Interviewer: What surface does the antibody Fv cover on its target, a STAS domain-containing protein from Planctomycetota?

Designer: A mostly helical one, mixing hydrophobic and aromatic side chains with polar and charged ones. All structures and binding outcomes here come from computation, not from measurement.

Interviewer: The target sequence is: MPADYPPEIVKEGQVTVVALGPEYENLDEPRLDALTEVLLQVAETASPPVVVLDLSHTLFFGSAFIEVIFRMWNRLNHRDGGRFCICGLSEYCTEVLQVTHLDKLWETYANRDEAIKALNS

The starting Fv is: VH: QVQLVESGGGVVQPGRSLRLSCAASGFTFSSYHMHWVRQAPGKGLEWVAVMYYKKDSGDYVDSVKGRFTISRDNSKNTLYLQMNRLRAEDTAVYYCARESFYEEDGDKIYDGFGLDVWGQGTTVTVSS VL: DIQMTQSPSSLSASVGDRVTITCRASQGIASFFGWYQQKPGKAPKRLIYAASNLTSGVPSRFSGSGSGTEFTLTISSVQPEDFVTYYCLQAFSLPWTFGGGTKVEIK

Backbone model:
């Protein structure tokens, strides 16, 4: 069994959306190991390798989860045609990406619909 | 083969300006974030600024914001640091450094964090 | 800003000794961390990236460990060329910050 609260994984056209539920409002270390396994498996197996990470229910995350996002992104980048973006960032999480300058590596969108539209273009 | 060479250092009075250059060779310069790091005489290392590879913008340590401007010219494989209103505390050796990425088959692959290539530095002395 | 507390600021060792240097981050930085060596009059050189990975061409006597807030550089059998200064760097959030440095001196 994957994480106790598995993410929603849906395919919208060619885009795989991985959405974290409200149980992940605070992404802290007790839940990260099982979630990490699921997220990295999506990054390795999504076909085509075009993924949106939907964080619309997440208010806070720290350096441990940022490393998970980085590992997802790297695995997608190693695949032919790989694309990755994030949607639904809280104001706090937006600032975290800015101070780490990872907002310069990853495209972000306000919501899932905008992210899907961008990845389908 | 991969090389960064800084130039433009010198001795200047407080309040004056200098422009540092960093000539890059041996890699696809336009694909990398580039940094300036400085070291005051007898002191440790201090991160100064970053220039992003996809943006026409950078970020700075608070002590230089509004006075220093980082920029790049990808057609010349050159990174710049315009230093205005220099102060005595800006006295240091200034290093140009490359943020750690590598490319494989045209893809950028992040191999770790930090600064994997450094120039030899150029010295800036601000004194009256 | 994230503060990096590096210790000791200096140490004395004999050739062949095991040397350990530590850095502590003021908040969690996962593995966004590296170790750098600087010889007198030279630019720094990266030894370790992502907390534990040895940079190509760096001797295997160097190793790094840690994650989160506490990180260690170990030189298993220090050699004459290793009596120089070492810095840690957090590369998690801007501004990036170095530790204060550790000078390794011959005893």
């Amino acid at each position: 069994m994957p994480a106790d609260y598995p993410p929603e994984i849906v395919k919208e056209g060619q885009v795989t959306v991985v959405a974290l539920g409200p149980e992940y409002e605070n992404l802290d270390e007790p839940r990260l190991d099982a979630l990490t396994e699921v997220l990295l498996q999506v990054a390795e197996t999504a076909s085509p390798p075009v993924v949106v990470l939907d964080l619309s229910h997440t208010l806070f995350f720290g350096s441990a989860f940022i490393e998970v996002i980085f590992r997802m992104w790297n695995r997608l980048n190693h695949r032919d045609g790989g694309r990755f973006c994030i949607c639904g960032l809280s104001e706090y999480c937006t600032e975290v990406l800015q101070v780490t300058h990872l907002d310069k590596l990853w495209e972000t969108y306000a919501n899932r619909d905008e992210a899907i539209k961008a990845l389908n273009s | 083969q991969v090389q960064l060479v800084e130039s433009g250092g010198g001795v200047v009075q407080p309040g004056r300006s200098l422009r540092l250059s960093c000539a890059a060779s041996g890699f696809t310069f336009s694909s990398y974030h580039m940094h300036w790091v400085r070291q005051a005489p007898g002191k440790g290392l201090e991160w100064v600024a970053v220039m992003y590879y996809k943006k026409d913008s950078g970020d700075y340590v608070d002590s230089v914001k509004g006075r220093f401007t980082i920029s790049r010219d990808n057609s010349k494989n050159t990174l710049y640091l315009q230093m205005n209103r220099l102060r005595a505390e800006d006295t240091a050796v200034y290093y140009c450094a490359r943020e750690s990425f590598y490319e494989e088959d045209g893809d950028k692959i992040y191999d770790g964090f930090g600064l994997d290539v450094w120039g030899q530095g150029t010295t800036v002395t601000v004194s009256s | 800003d994230i503060q990096m507390t590096q210790s000791p600021s200096s140490l004395s060792a004999s050739v062949g000794d095991r040397v350990t240097i530590t850095c502590r981050a003021s908040q969690g930085i996962a593995s966004f961390f590296g170790w750098y060596q600087q010889k007198p009059g030279k630019a720094p050189k990266r030894l370790i990236y992502a907390a534990s990975n040895l940079t190509s061409g760096v001797p295997s006597r160097f190793s790094g460990s840690g994650s989160g807030t506490e990180f260690t550089l170990t030189i298993s059998s220090v050699q004459p060329e290793d009596f120089v200064t070492y810095y840690c760097l957090q590369a998690f959030s801007l501004p990036w910050t170095f530790g204060g440095g550790t000078k390794v001196e011959i005893k």

Numbering runs sequentially along each chain. Binder residues are marked HC (heavy chain) or LC (light chain), and unmarked residues are the target's. Each step is compared with the incumbent, the best design so far. What does LC Ile29→Asn/Phe92→Thr do?

Designer: It is predicted to impair binding. The backbone of LC Ile29 hydrogen-bonds to Ser63, while LC Phe92 rests against Ser63, Ile66 and Thr100. The variant cannot be placed reliably, so its contacts are unknown, but both replacements give up hydrophobic bulk.

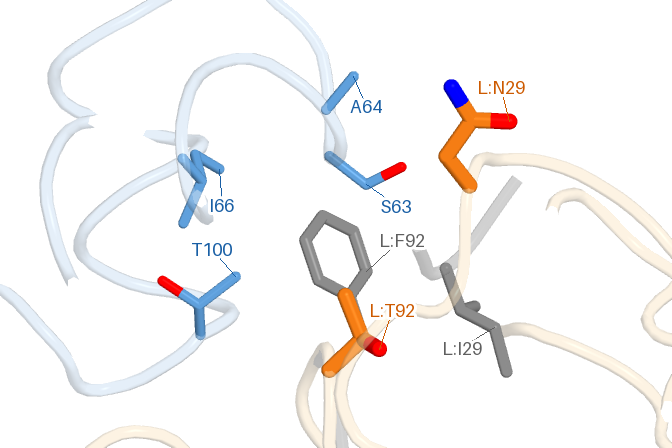
LC Ile29→Asn/Phe92→Thr overlaid near Ser63, Ile66 and Thr100, with old side chains gray, new ones orange and target residues blue. Here and below, any dashes link polar atoms that lie close in one sampled model; the text goes by what most predictions agree on, which may be fewer bonds.

Interviewer: And HC Phe113→Asn with LC Phe32→Glu?

Designer: Predicted binding is weaker, with no dependable pose. HC Phe113 lies against Phe70, and LC Phe32 against Ile66 and Glu67. Polar replacements probably cover this patch poorly, and the new glutamate could repel Glu67.

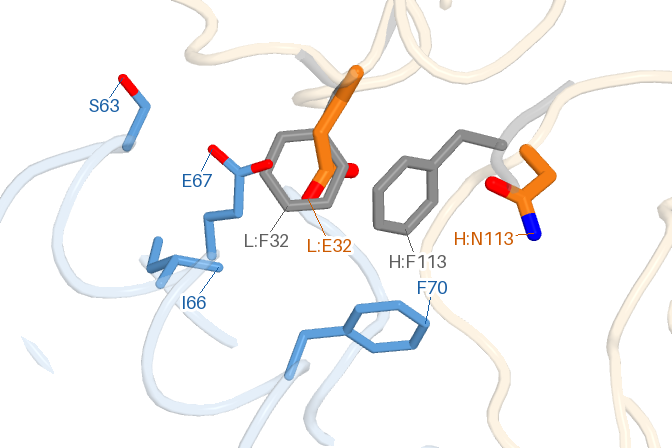
HC Phe113→Asn and LC Phe32→Glu overlaid near Ile66, Glu67 and Phe70.

Interviewer: What about HC Glu99→Lys/Phe101→Trp?

Designer: The pair is predicted to impair binding. In CDR-H3, HC Glu99 hydrogen-bonds to His101 and HC Phe101 contacts Leu105. Lysine reverses the charge and tryptophan needs more room. Either might matter, though the variant's placement is too uncertain to tell.

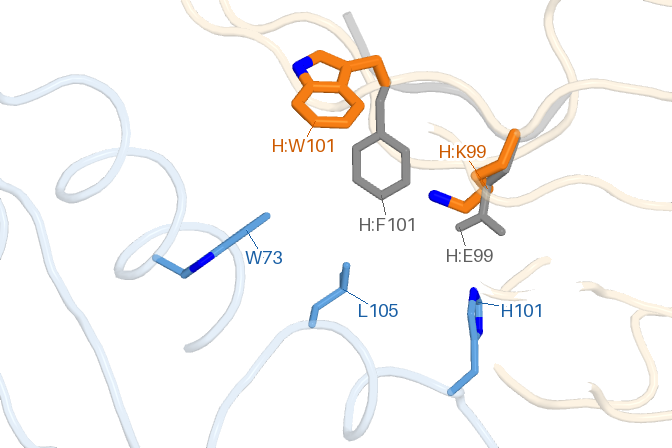
HC Glu99→Lys/Phe101→Trp overlaid near Trp73, His101 and Leu105.

Interviewer: Suppose the mutations are HC Ser57→Lys/Glu99→Lys and LC Ser31→Arg.

Designer: Again predicted binding is weaker, and the pose unresolved. HC Ser57 only grazes Lys104, as LC Ser31 does Glu67. His101 again loses its acidic partner, and the added positive charge may sit badly near Lys104.

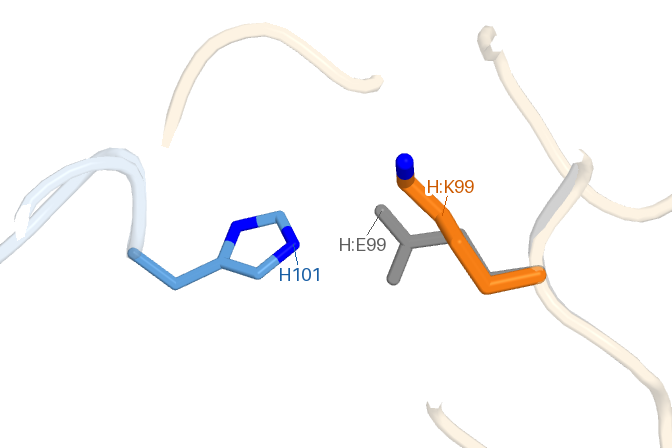
HC Glu99→Lys overlaid near His101.

Interviewer: How does HC Phe101→Tyr/Tyr110→Ser fare with LC Leu94→Arg?

Designer: It is predicted to impair binding. HC Tyr110 leans on Phe70 and Trp73, its backbone bonding to Asn74. HC Phe101 meets Leu105, and LC Leu94 bonds to Val99, backbone to backbone. No trustworthy pose emerges, so lost aromatic contact is just one possible cause.

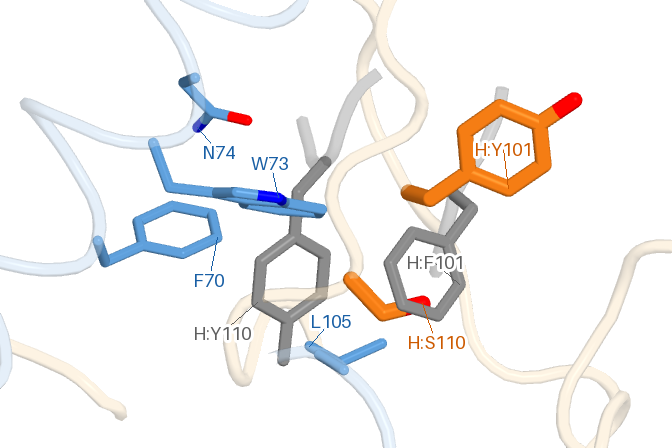
HC Phe101→Tyr/Tyr110→Ser overlaid near Phe70, Trp73, Asn74 and Leu105.

Interviewer: And HC Tyr110→Trp with LC Ile29→Phe?

Designer: Predicted binding is weaker, so the starting design remains the incumbent. Larger rings might crowd Phe70 and Trp73, or distort CDR-L1 where it bonds to Ser63. Without a credible pose, that stays conjecture.

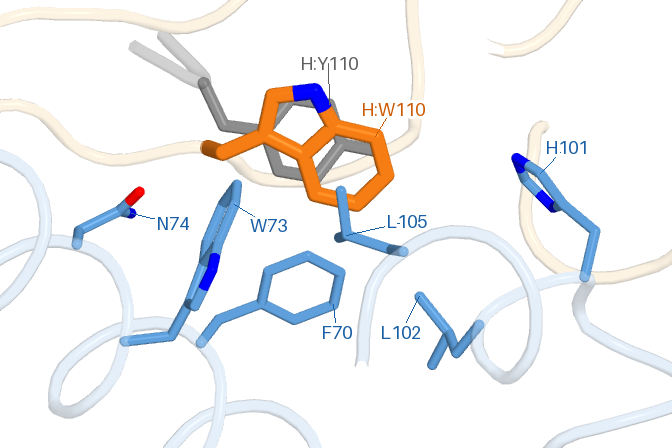
HC Tyr110→Trp near Phe70, Trp73 and Asn74.

Interviewer: What happens with LC Phe92→Leu/Ser93→His?

Designer: Predicted binding is much stronger, making this the incumbent. In CDR-L3, LC Leu92 keeps the contact with Thr100 but gives up Ser63 and Ile66, and LC His93 meets Thr100 where serine met Val99.

The heavy chain adjusts too. HC Phe101 gains Phe70 and a backbone hydrogen bond to Asn74, and HC Asp111 reaches Arg71. Meanwhile HC Tyr110 leaves Phe70 and Trp73, and HC Glu99 loses its bond to His101. The pair may let the whole Fv settle more favorably.

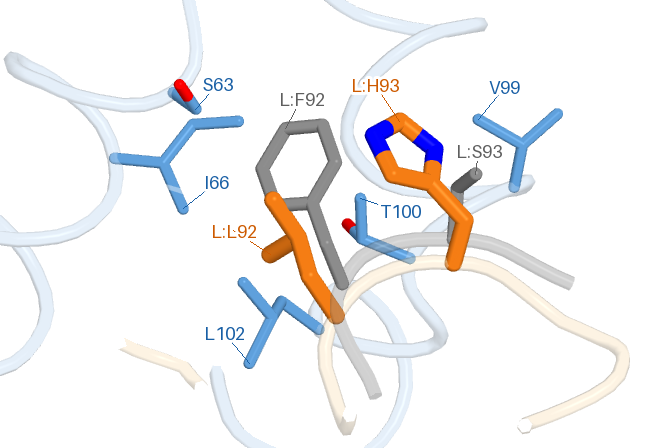
LC Phe92→Leu/Ser93→His near Ser63, Ile66, Val99 and Thr100.

Interviewer: From there, what about HC His33→Asp/Ile109→Leu/Phe113→Ile?

Designer: This step is predicted to improve binding, and all three mutations carry forward. HC Asp33 drops the histidine's contact with Leu105, which HC Lys54 now meets. HC Leu109 keeps His78 and adds Asn74. HC Ile113 still contacts Phe70, suggesting that an aliphatic side chain suffices there. No single mutation can take the credit.

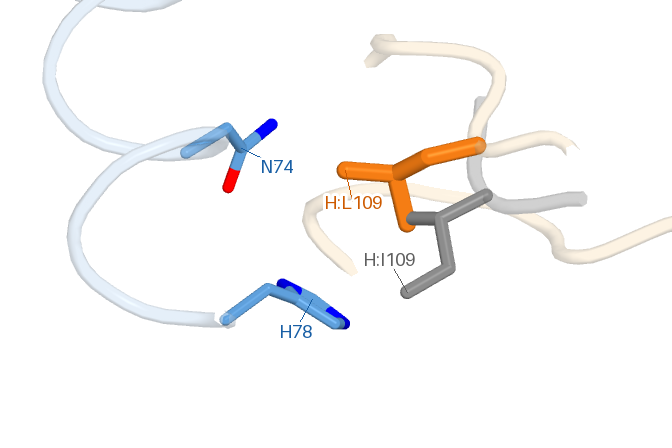
HC Ile109→Leu near Asn74 and His78.

Interviewer: And HC Tyr53→Asp/Phe101→Ser/Tyr102→Phe?

Designer: Predicted binding is far weaker, and the variant has no reliable placement. In the incumbent, HC Tyr53 contacts Leu105, HC Tyr102 contacts His78, and HC Phe101 spans Phe70, Trp73 and Leu105. Aspartate and serine plausibly leave that hydrophobic surface uncovered.

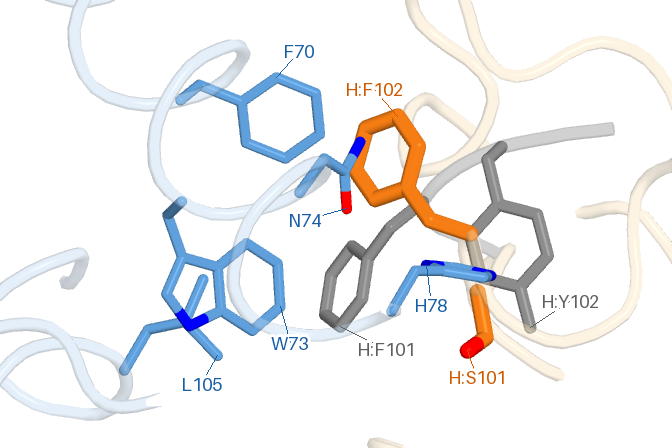
HC Phe101→Ser/Tyr102→Phe overlaid near Phe70, Trp73, His78 and Leu105.

Interviewer: What does HC Lys55→Thr do alongside LC Phe32→Gly?

Designer: Together they are predicted to impair binding sharply, leaving the pose in doubt. HC Lys55 lies along Lys104, which threonine may be too short to reach. Glycine removes the ring that covers Ile66, Glu67 and Phe70, probably opening a gap.

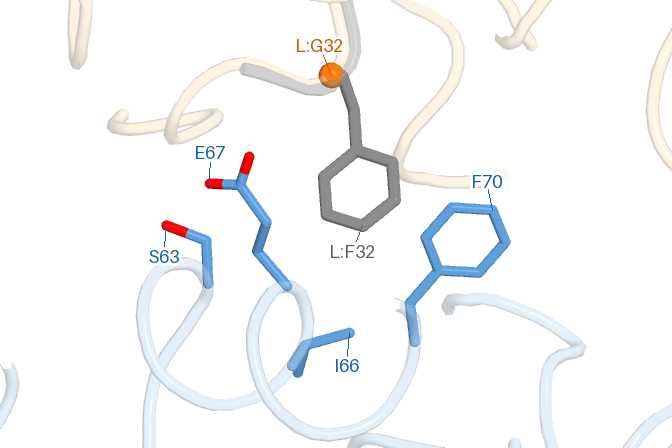
LC Phe32→Gly overlaid near Ile66, Glu67 and Phe70.

Interviewer: How about HC Leu109→Tyr/Asp111→Asn?

Designer: Predicted binding is much weaker. HC Asp111 forms salt bridges with Arg71 and Arg75 and a hydrogen bond to Asn74, whereas neutral asparagine merely brushes Phe70. HC Tyr109 loses His78 and only skims Asn74, and HC Phe101 loses Leu105. The missing charge is a likely contributor, though this step doesn't isolate it.

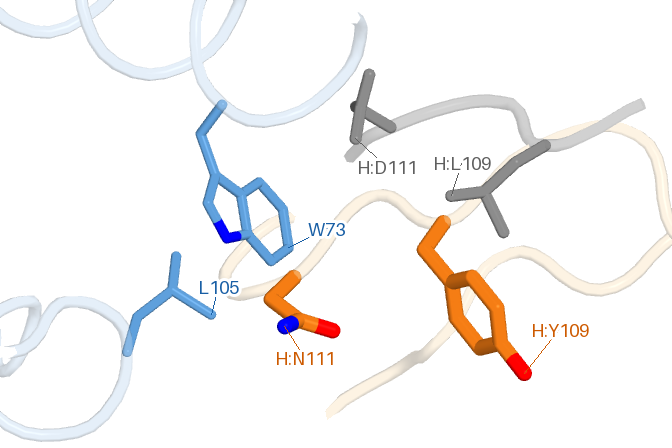
HC Leu109→Tyr/Asp111→Asn with Trp73 and Leu105, the old binder overlaid on the new pose.

Interviewer: And HC Tyr52→Lys with LC Leu92→Ile/Leu94→Phe?

Designer: That is predicted to impair binding severely. HC Tyr52 hydrogen-bonds to His101 and rests against it and Lys104. LC Leu92 contacts Ser63 and Thr100, while LC Leu94 bonds to the Val99 backbone and touches His101. No convincing pose results, perhaps because His101's neighbors change on both chains.

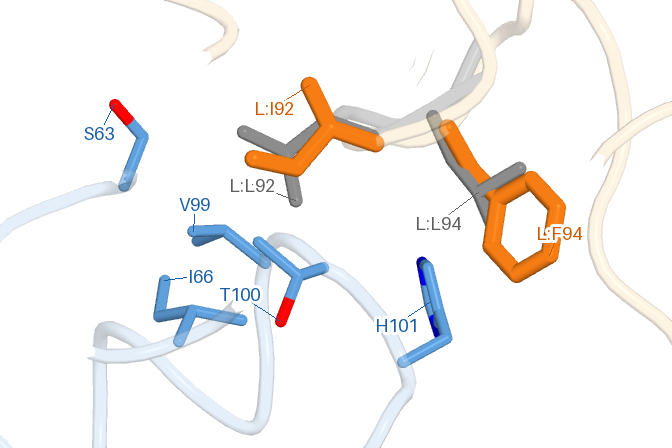
LC Leu92→Ile/Leu94→Phe overlaid near Val99, Thr100 and His101.

Interviewer: What about HC Ser100→Val with LC His93→Ser?

Designer: Predicted binding is stronger, and this becomes the incumbent. Neither residue at HC 100 makes lasting target contact, and the restored LC Ser93 grazes Val99 and Thr100 just as histidine does. LC Leu92 trades Ser63 for Ile66, a better hydrophobic match, but the mutated residues' own contacts don't explain the gain.

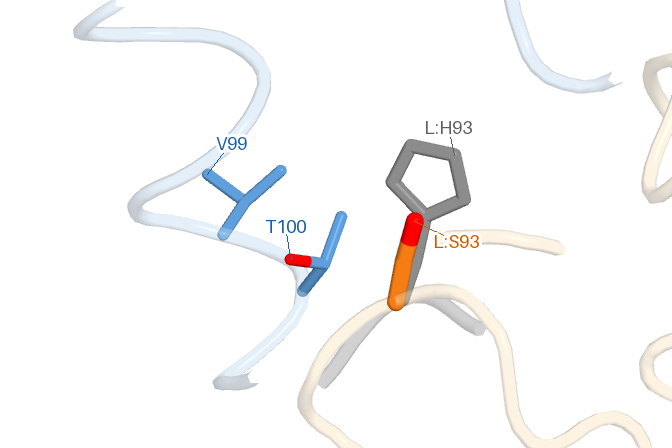
LC His93→Ser near Val99 and Thr100.

Interviewer: And HC Tyr52→His with LC Ser31→Asn?

Designer: These are predicted to impair binding greatly, and the Fv shifts position. HC His52 fails to keep the tyrosine's contacts with His101 and Lys104, and LC Asn31 loses the serine's faint touch on Glu67. The smaller ring may fall short of the target.

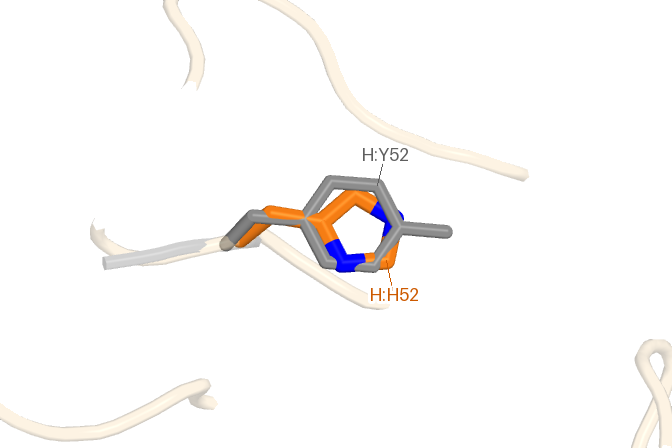
HC Tyr52→His, with the old binder overlaid on the new pose and no target residue close enough to draw.

Interviewer: What comes of HC Leu109→Val with LC Ser31→Val?

Designer: Predicted binding is far weaker, with no settled pose. Valine may be too short to replace HC Leu109 against His78, or its branching may disturb CDR-L1 at LC 31, beside Glu67. The two effects can't be separated.

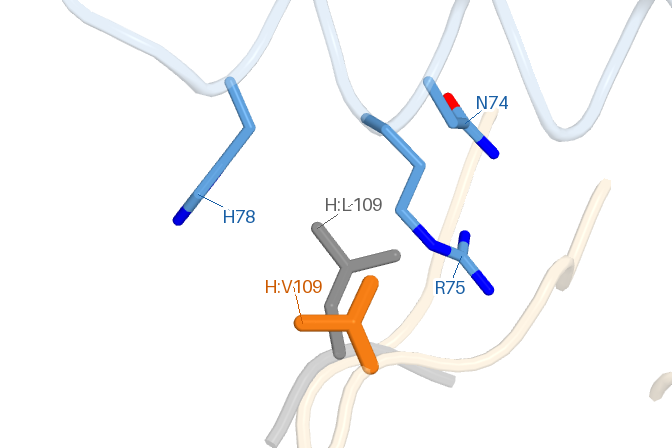
HC Leu109→Val overlaid near Asn74, Arg75 and His78.

Interviewer: Which design is best overall?

Designer: The incumbent, carrying HC His33→Asp/Ser100→Val/Ile109→Leu/Phe113→Ile and LC Phe92→Leu. Its predicted binding is far stronger than the starting design's, and its interface is modelled with confidence.

Its sequence is: VH: QVQLVESGGGVVQPGRSLRLSCAASGFTFSSYDMHWVRQAPGKGLEWVAVMYYKKDSGDYVDSVKGRFTISRDNSKNTLYLQMNRLRAEDTAVYYCAREVFYEEDGDKLYDGIGLDVWGQGTTVTVSS VL: DIQMTQSPSSLSASVGDRVTITCRASQGIASFFGWYQQKPGKAPKRLIYAASNLTSGVPSRFSGSGSGTEFTLTISSVQPEDFVTYYCLQALSLPWTFGGGTKVEIK

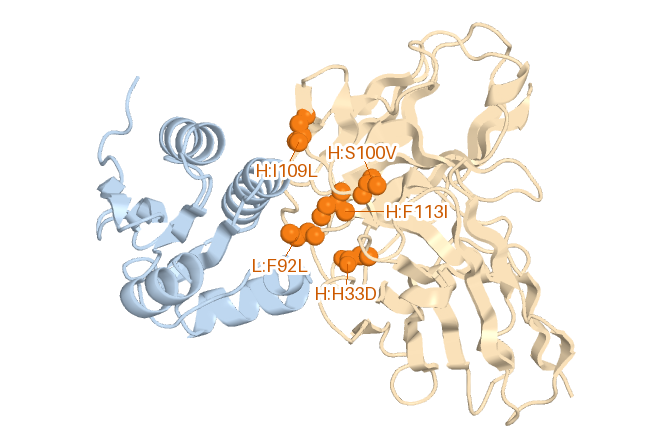
The final complex, with the target pale blue, the binder pale orange and side chains differing from the start as orange spheres.

Interviewer: So what does this target want from a binder?

Designer: The predictions favor hydrophobic cover over Ile66, Phe70, Trp73 and Leu105, with phenylalanines at HC 101 and LC 32 and medium-sized aliphatic side chains at HC 113 and LC 92. They favor an acid at HC 111 facing Arg71 and Arg75, and leucine at HC 109 against His78. Around His101 and Lys104 they favor HC Tyr52, HC Lys55 and HC Glu99, whose hydrogen bond is present in the final design. Backbone bonds from LC Gly28 to Ser63 and LC Leu94 to Val99 hold the light chain.

Since every step combines mutations, the warnings are inferences. The predictions argue against swapping those phenylalanines for small or polar residues, neutralizing HC Asp111, reversing the charge of HC Glu99, or replacing HC Tyr52 with lysine or histidine.